# Reshaping a minibinder against a bacterial HTH cro/C1-type protein

A phenylalanine sits in a loop near the start of the target, a bacterial HTH cro/C1-type domain-containing protein. The binding site runs from this aromatic ring across a partly greasy, partly charged helix to a loop containing glycine and lysine.

Target sequence: MEGCPSELFSKEEILESDMRVAIMSELIEARYEQGISQKKLEEVSGISQPVIARMETGKTSPQLDTVLKVLASLGKTLAVVRLEQGKS

Starting minibinder, 82 residues: RRVRSIEADDRSNGLRLVFEDGSTLDALVVPPERPGGEAALIVNGVEYRFPMPEATSPRAAQADQIRMFDRARILLRKLAAQ

Computed backbone of the complex, before any changes:
Amino acid sequence: MEGCPSELFSKEEILESDMRVAIMSELIEARYEQGISQKKLEEVSGISQPVIARMETGKTSPQLDTVLKVLASLGKTLAVVRLEQGKS
Amino acid sequence: RRVRSIEADDRSNGLRLVFEDGSTLDALVVPPERPGGEAALIVNGVEYRFPMPEATSPRAAQADQIRMFDRARILLRKLAAQ
Repeated sequence: MEGCPSELFSKEEILESDMRVAIMSELIEARYEQGISQKKLEEVSGISQPVIARMETGKTSPQLDTVLKVLASLGKTLAVVRLEQGKS
Repeated sequence: RRVRSIEADDRSNGLRLVFEDGSTLDALVVPPERPGGEAALIVNGVEYRFPMPEATSPRAAQADQIRMFDRARILLRKLAAQ
């Protein structure tokens, strides 16, 4: 790895990583915009406050079910969209 | 060996990769010294540096931290597969 010009991450890994970061950033933003604590979010979502804390610090990569439950408690959800076809 | 999980320490930047046979691989995530610098993953005394994209929002520090750990987990899984 040292001195090698090869990339450490593939394009696919980077795209997936960026999407995970974007989703978590939206989750964090929604909580802050609504002015609620991680503890209050636990009460509404049923997801423990320690898990929420790890999600918000990036120390865990939560399962999709967990992400959806927390987002729903914040009035948000996810949608599947088509990829742009201009890439090759 | 198959990876069971990657666990984080709530009080440090440590990661522990746990294999299905119960053995582990410990790592430390080192944040960049400056915005736009490189983060690192230290495994068995070897430092693997990786670039961090520059943040573009007021919540940049949280996004940077999430991205750093996400990239660190990808790299740690790759190292474990060697």

The binder lays its helix across the site, while its first strand and the adjoining loop meet target Lys59. All structures and binding changes here are computed predictions, not measurements. Each trial mutates the best binder so far, called the parent, at several positions at once, so explanations are inferences.

## Trial 1

Mutating glutamine 65 to glutamate, isoleucine 66 to glutamine and aspartate 70 to tyrosine sharply decreases predicted affinity. Binder Gln66 gives up hydrophobic contact with target Val21 and Met24, and Glu65 loses the hydrogen bond to target Thr57. Binder Tyr70 lies against target Ser17 and Arg20 but lacks aspartate's hydrogen bond and salt bridge to them.

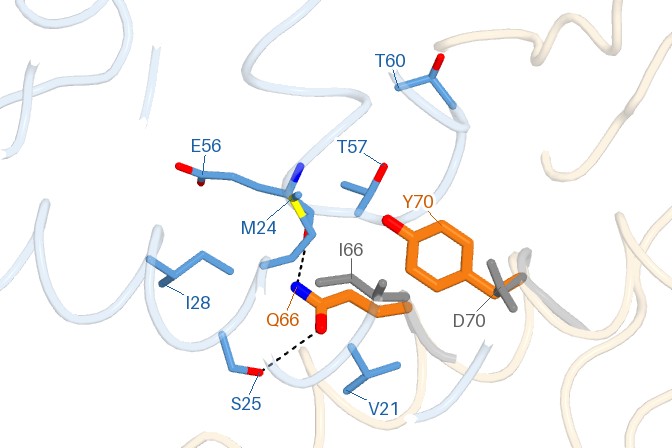
Isoleucine 66 to glutamine and aspartate 70 to tyrosine, with old side chains gray, new ones orange and target residues, including Val21, Met24 and Glu56, blue. Here and below, any dashes link polar atoms that lie close in one sampled model; the text counts only contacts that most of the models share.

## Trial 2

Changing tyrosine 48 to alanine, glutamine 65 to histidine and phenylalanine 69 to threonine is computed to be strongly unfavorable. Binder His65 only grazes target Thr57. Binder Thr69 still meets target Gly58 and Lys59, but probably covers them less well than a ring.

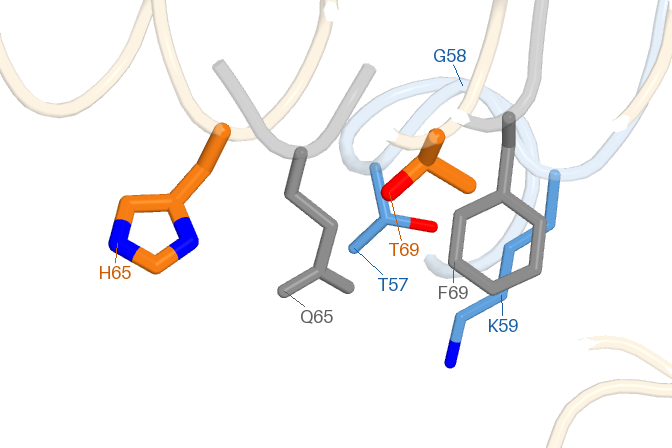
Phenylalanine 69 to threonine and glutamine 65 to histidine, near target Thr57, Gly58 and Lys59.

## Trial 3

With glutamine 62 to serine, glutamine 65 to asparagine and isoleucine 66 to arginine, the design ranks higher. The shorter binder Asn65 keeps the hydrogen bond to the target's Thr57 backbone. Binder Arg66 lays its long stem on target Val21 and Met24, reaches Ile28, which Ser62 vacates, and hydrogen-bonds to target Ser25 and the Glu56 backbone. This design becomes the parent.

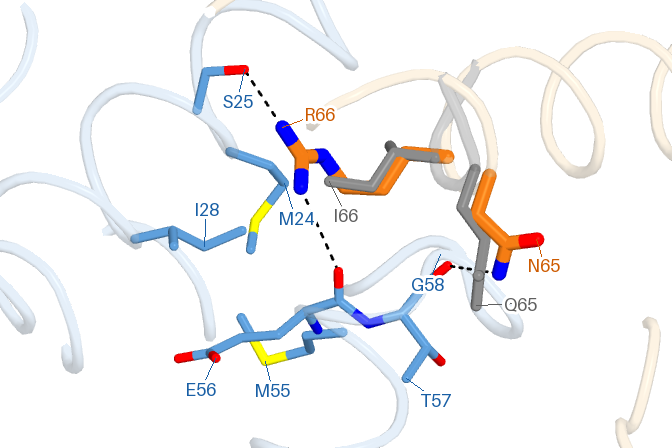
Isoleucine 66 to arginine and glutamine 65 to asparagine, near target Met24, Ser25, Glu56 and Thr57.

## Trial 4

Predicted affinity decreases on mutating aspartate 9 to asparagine, arginine 59 to lysine, arginine 66 to leucine and aspartate 70 to asparagine. Binder Lys59 loses arginine's salt bridges to target Glu26 and Glu29, and neutral Asn70 loses the one to target Arg20. Binder Leu66 keeps hydrophobic contact but has no side-chain hydrogen bonds to offer.

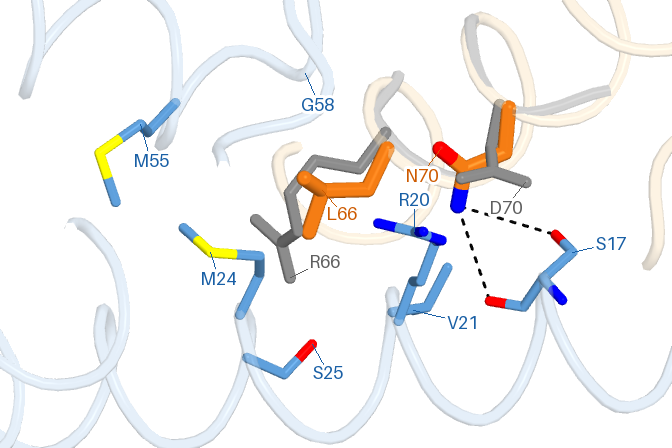
Arginine 66 to leucine and aspartate 70 to asparagine, near target Ser17, Arg20, Val21 and Met24.

## Trial 5

A variant with asparagine 44 to aspartate, valine 46 to threonine, alanine 55 to proline and arginine 71 to phenylalanine ranks much lower. Only binder Phe71 steadily touches the target, at Phe9 and Ile14. Binder Arg66 also shifts and loses its hydrogen bonds to target Ser25 and Glu56, which may outweigh the added hydrophobic contact.

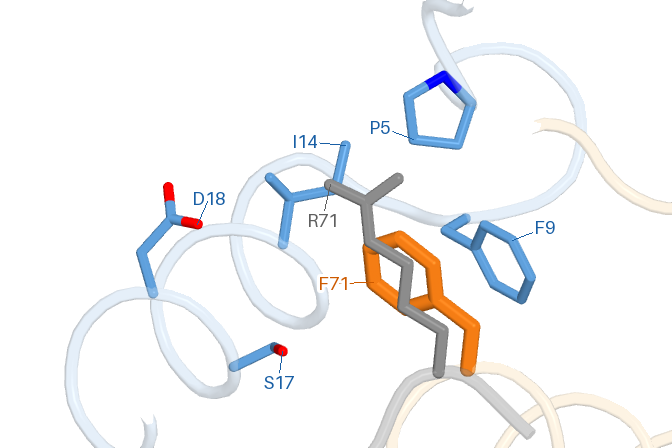
Arginine 71 to phenylalanine, near target Phe9, Ile14 and Asp18.

## Trial 6

Arginine 59 to histidine, alanine 63 to leucine and arginine 71 to lysine together bring a large decrease in predicted affinity. Binder His59 trades salt bridges for contact with target Ile28, Glu29 and Tyr32, while Lys71 stays on target Phe9. Binder Leu63 settles on target Val21, Met24 and Ser25, possibly crowding binder Arg66, whose hydrogen bonds move elsewhere.

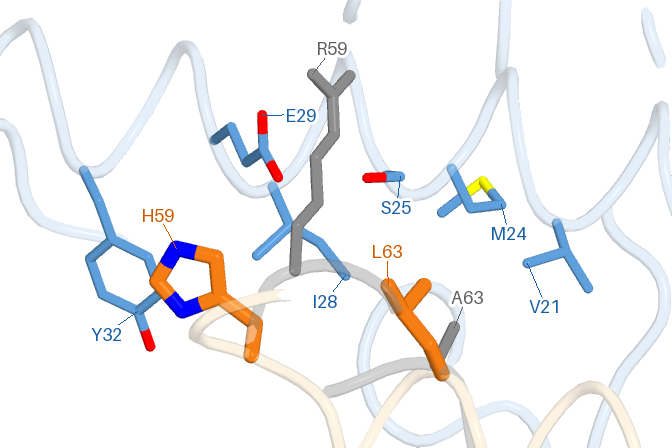
Arginine 59 to histidine and alanine 63 to leucine, near target Val21, Ser25 and Tyr32, with the old binder overlaid on the new pose.

## Trial 7

Mutating phenylalanine 50 to tryptophan, serine 62 to glutamine, aspartate 64 to asparagine and arginine 66 to isoleucine is computed to be favorable. On a binder strand, the larger Trp50 ring covers target Leu8 as well as Phe9. Binder Gln62 and Ile66 restore the starting residues and their contacts, Asn64 has no steady partner, and Arg71 regains its hydrogen bond to target Ser17. These mutations carry forward as the new parent.

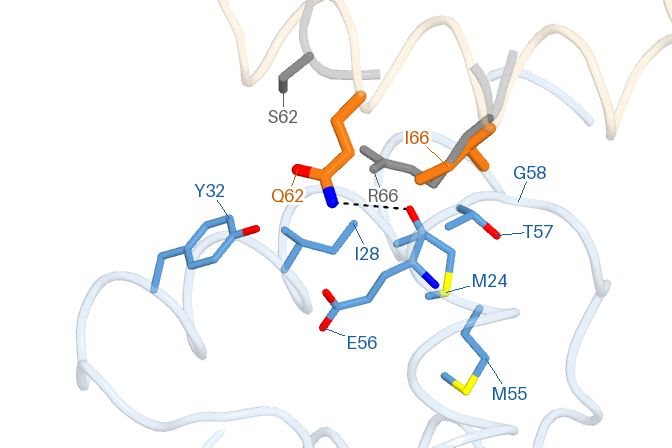
Arginine 66 to isoleucine and serine 62 to glutamine, near target Met24, Ile28 and Glu56.

## Trial 8

The combination of tryptophan 50 to phenylalanine, arginine 59 to asparagine, arginine 67 to asparagine and arginine 71 to tryptophan ranks far lower. Its placement on the target is too uncertain to read new contacts. In the parent, these arginines pair with target Glu29 and Asp18, so lost charge pairing is a plausible cause.

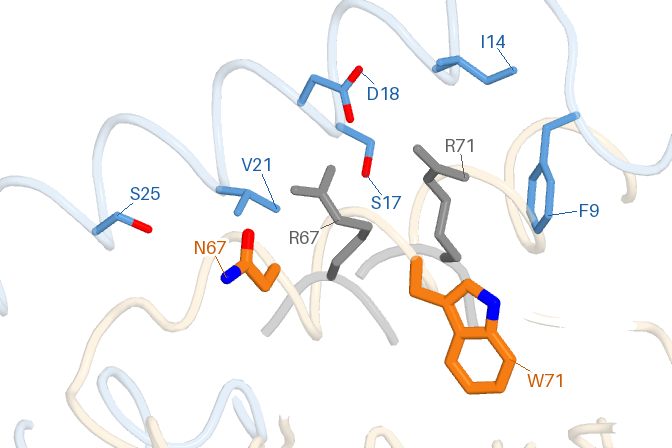
Arginine 71 to tryptophan and arginine 67 to asparagine, near target Phe9 and Asp18, with the variant overlaid on the parent's pose.

## Trial 9

Changing asparagine 65 to serine, arginine 73 to tyrosine and leucine 75 to arginine is computed to be unfavorable. Binder Ser65 keeps its hydrogen bond, and Tyr73 adds bonds to the backbone of target Lys59 and Thr60. However, binder Arg75 loses target Phe9, a ring that leucine's hydrophobic side chain probably suits better.

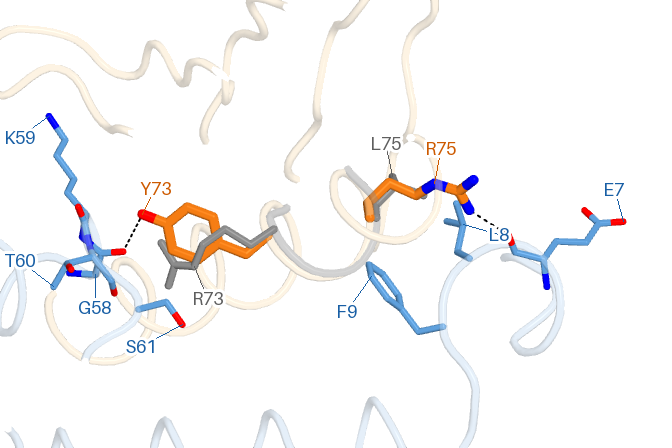
Arginine 73 to tyrosine and leucine 75 to arginine, near target Leu8, Phe9, Lys59 and Thr60.

## Trial 10

Predicted affinity is essentially unchanged by leucine 41 to isoleucine, glutamate 54 to alanine, alanine 63 to arginine and isoleucine 66 to leucine. Binder Leu66 still covers target Val21 and Met24, exchanging Glu56 and Gly58 for Ile28. The other mutated residues make little or no target contact. The parent stays.

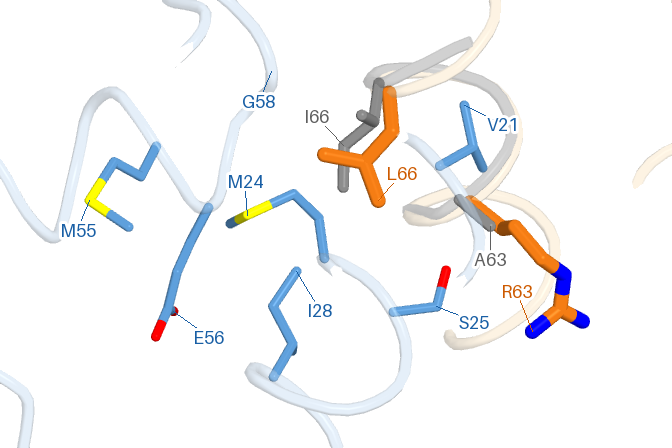
Isoleucine 66 to leucine and alanine 63 to arginine, near target Val21, Met24 and Ile28.

## Trial 11

After aspartate 9 to glutamate, arginine 59 to alanine and isoleucine 74 to valine, the design ranks lower. Binder Glu9 keeps its backbone hydrogen bond, but Ala59 cannot form a salt bridge with target Glu29. Binder Val74 still meets target Phe9 and Glu13, though with one carbon fewer.

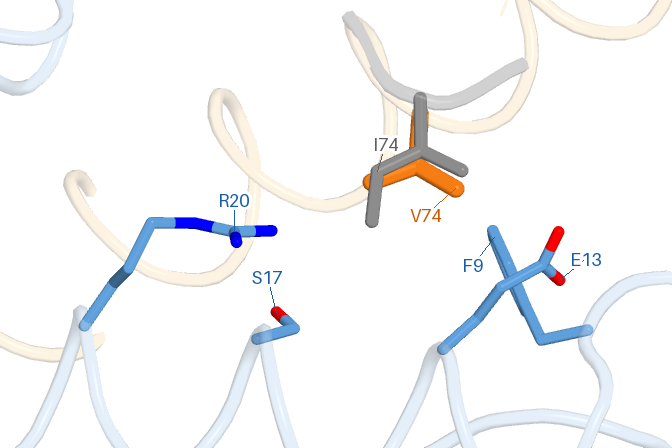
Isoleucine 74 to valine, near target Phe9 and Glu13.

## Trial 12

Mutating serine 12 to threonine, proline 32 to alanine and phenylalanine 69 to threonine decreases predicted affinity steeply. Binder Thr12 loses the backbone hydrogen bond to target Lys59, and Asn65 loses its bond to target Thr57. As in trial 2, the hold on this target loop loosens when threonine replaces the binder's ring.

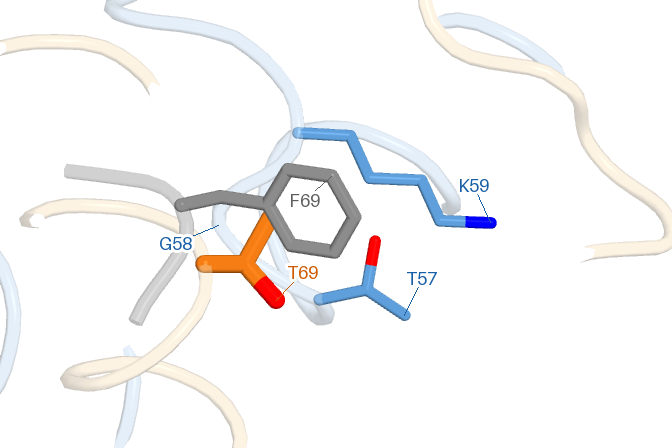
Phenylalanine 69 to threonine, near target Thr57, Gly58 and Lys59.

## Trial 13

Aspartate 10 to glutamate, tyrosine 48 to alanine, phenylalanine 69 to leucine and isoleucine 74 to phenylalanine are jointly computed to be very unfavorable. Binder Glu10 keeps the salt bridge to target Arg54 but loses the backbone bond to target Lys59. The other mutated residues keep their partners, yet binder Ile66 leaves target Val21, suggesting a shifted helix.

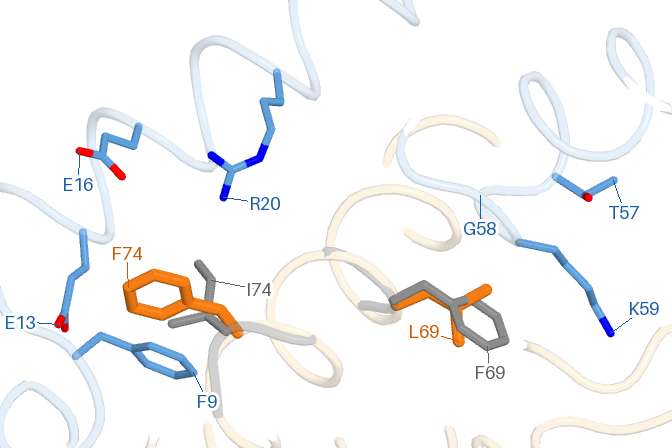
Isoleucine 74 to phenylalanine and phenylalanine 69 to leucine, near target Phe9, Glu13, Gly58 and Lys59.

## Trial 14

With asparagine 65 to glutamine, phenylalanine 69 to lysine, aspartate 70 to glutamate and arginine 71 to isoleucine, predicted affinity decreases greatly. Binder Glu70 and Ile71 lose the hydrogen bonds to target Ser17 and the salt bridges to target Arg20 and Asp18, so keeping the charge at position 70 does not preserve its pairing here. Binder Lys69 bonds to target Thr57 in place of position 65 but leaves target Lys59.

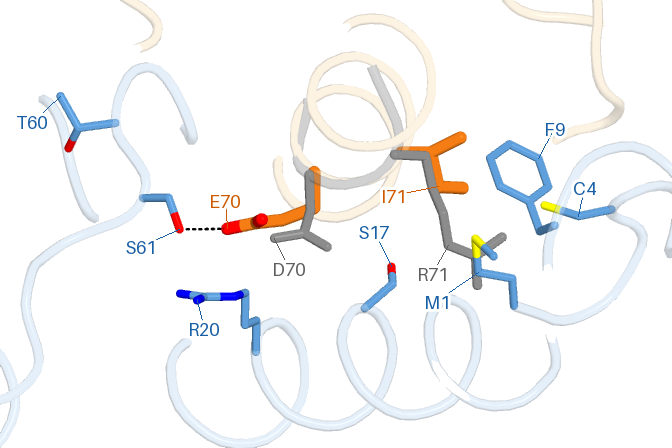
Arginine 71 to isoleucine and aspartate 70 to glutamate, near target Phe9, Ser17, Arg20 and Ser61.

## Trial 15

A design carrying alanine 8 to valine, tyrosine 48 to phenylalanine, phenylalanine 69 to leucine and lysine 78 to arginine ranks much lower. These conservative mutations keep their target partners, so their own contacts explain little. As in trial 13, which also has Leu69, binder Ile66 slips off target Val21.

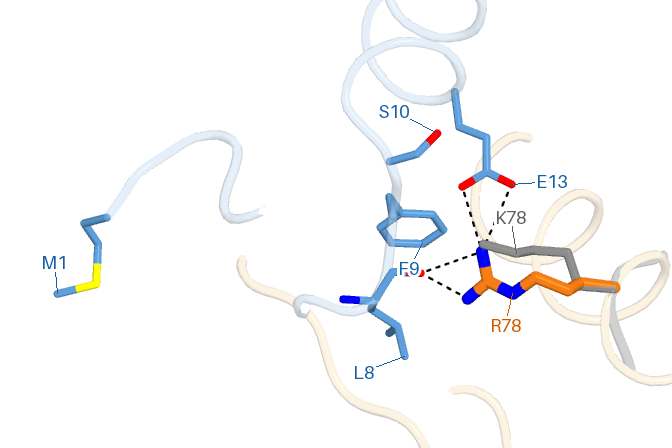
Lysine 78 to arginine, near target Leu8 and Glu13.

## Trial 16

Changing arginine 11 to lysine, arginine 59 to glutamine, arginine 71 to glutamate and isoleucine 74 to arginine is computed to be highly unfavorable. Binder Gln59 and Glu71 lose the salt bridges to target Glu29 and Asp18. Binder Arg74 gains one to target Glu16, but brings its positive charge close to target Arg20, where repulsion is likely.

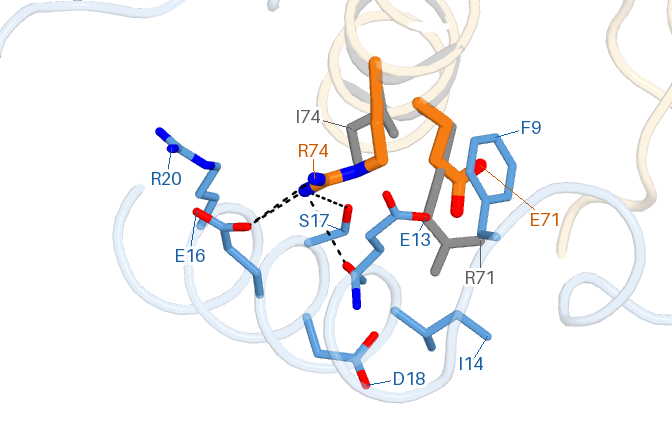
Isoleucine 74 to arginine and arginine 71 to glutamate, near target Glu16, Asp18 and Arg20.

## Trial 17

Alanine 8 to serine, arginine 11 to isoleucine and phenylalanine 69 to tyrosine leave the design ranking about level with the parent. Binder Ser8 adds a hydrogen bond to the target's Lys59 backbone. Binder Tyr69 keeps a flat ring over target Gly58, whose lack of a side chain probably lets a ring lie close. The parent is retained.

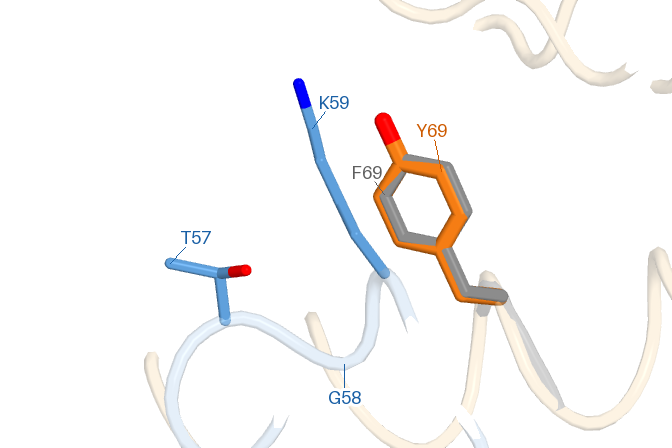
Phenylalanine 69 to tyrosine, near target Thr57, Gly58 and Lys59.

## What the predictions favor

The best design comes from trial 7: RRVRSIEADDRSNGLRLVFEDGSTLDALVVPPERPGGEAALIVNGVEYRWPMPEATSPRAAQANNIRMFDRARILLRKLAAQ

It ranks far higher than the start, with a confidently predicted interface. Its net mutations are phenylalanine 50 to tryptophan, aspartate 64 to asparagine and glutamine 65 to asparagine, none tested alone.

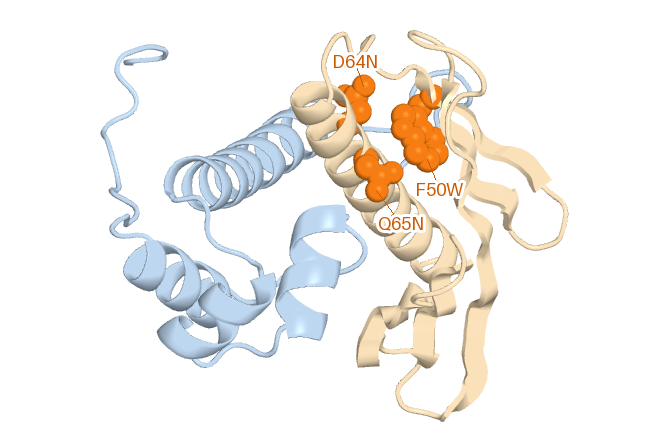
The final complex, with the target pale blue, the binder pale orange and side chains that differ from the start as orange spheres.

The predictions favor hydrophobic cover for target Leu8 and Phe9, shared among binder Trp50, Ile74 and Leu75. Target Val21 and Met24 suit isoleucine or leucine at binder position 66, or an arginine stem. The target's Thr57–Lys59 stretch suits an aromatic ring at binder position 69, with hydrogen bonds from Asn65 and the backbones of Asp9, Asp10 and Ser12.

Around these patches, the predictions favor matched charges: binder Asp70 with target Arg20, binder Arg67 and Arg71 with target Asp18, and binder Arg59 with target Glu29. They argue against replacing binder Arg59, Asp70, Arg71 or Ile74, or removing the ring at position 69. Every variant that does so ranks lower, though always alongside other mutations.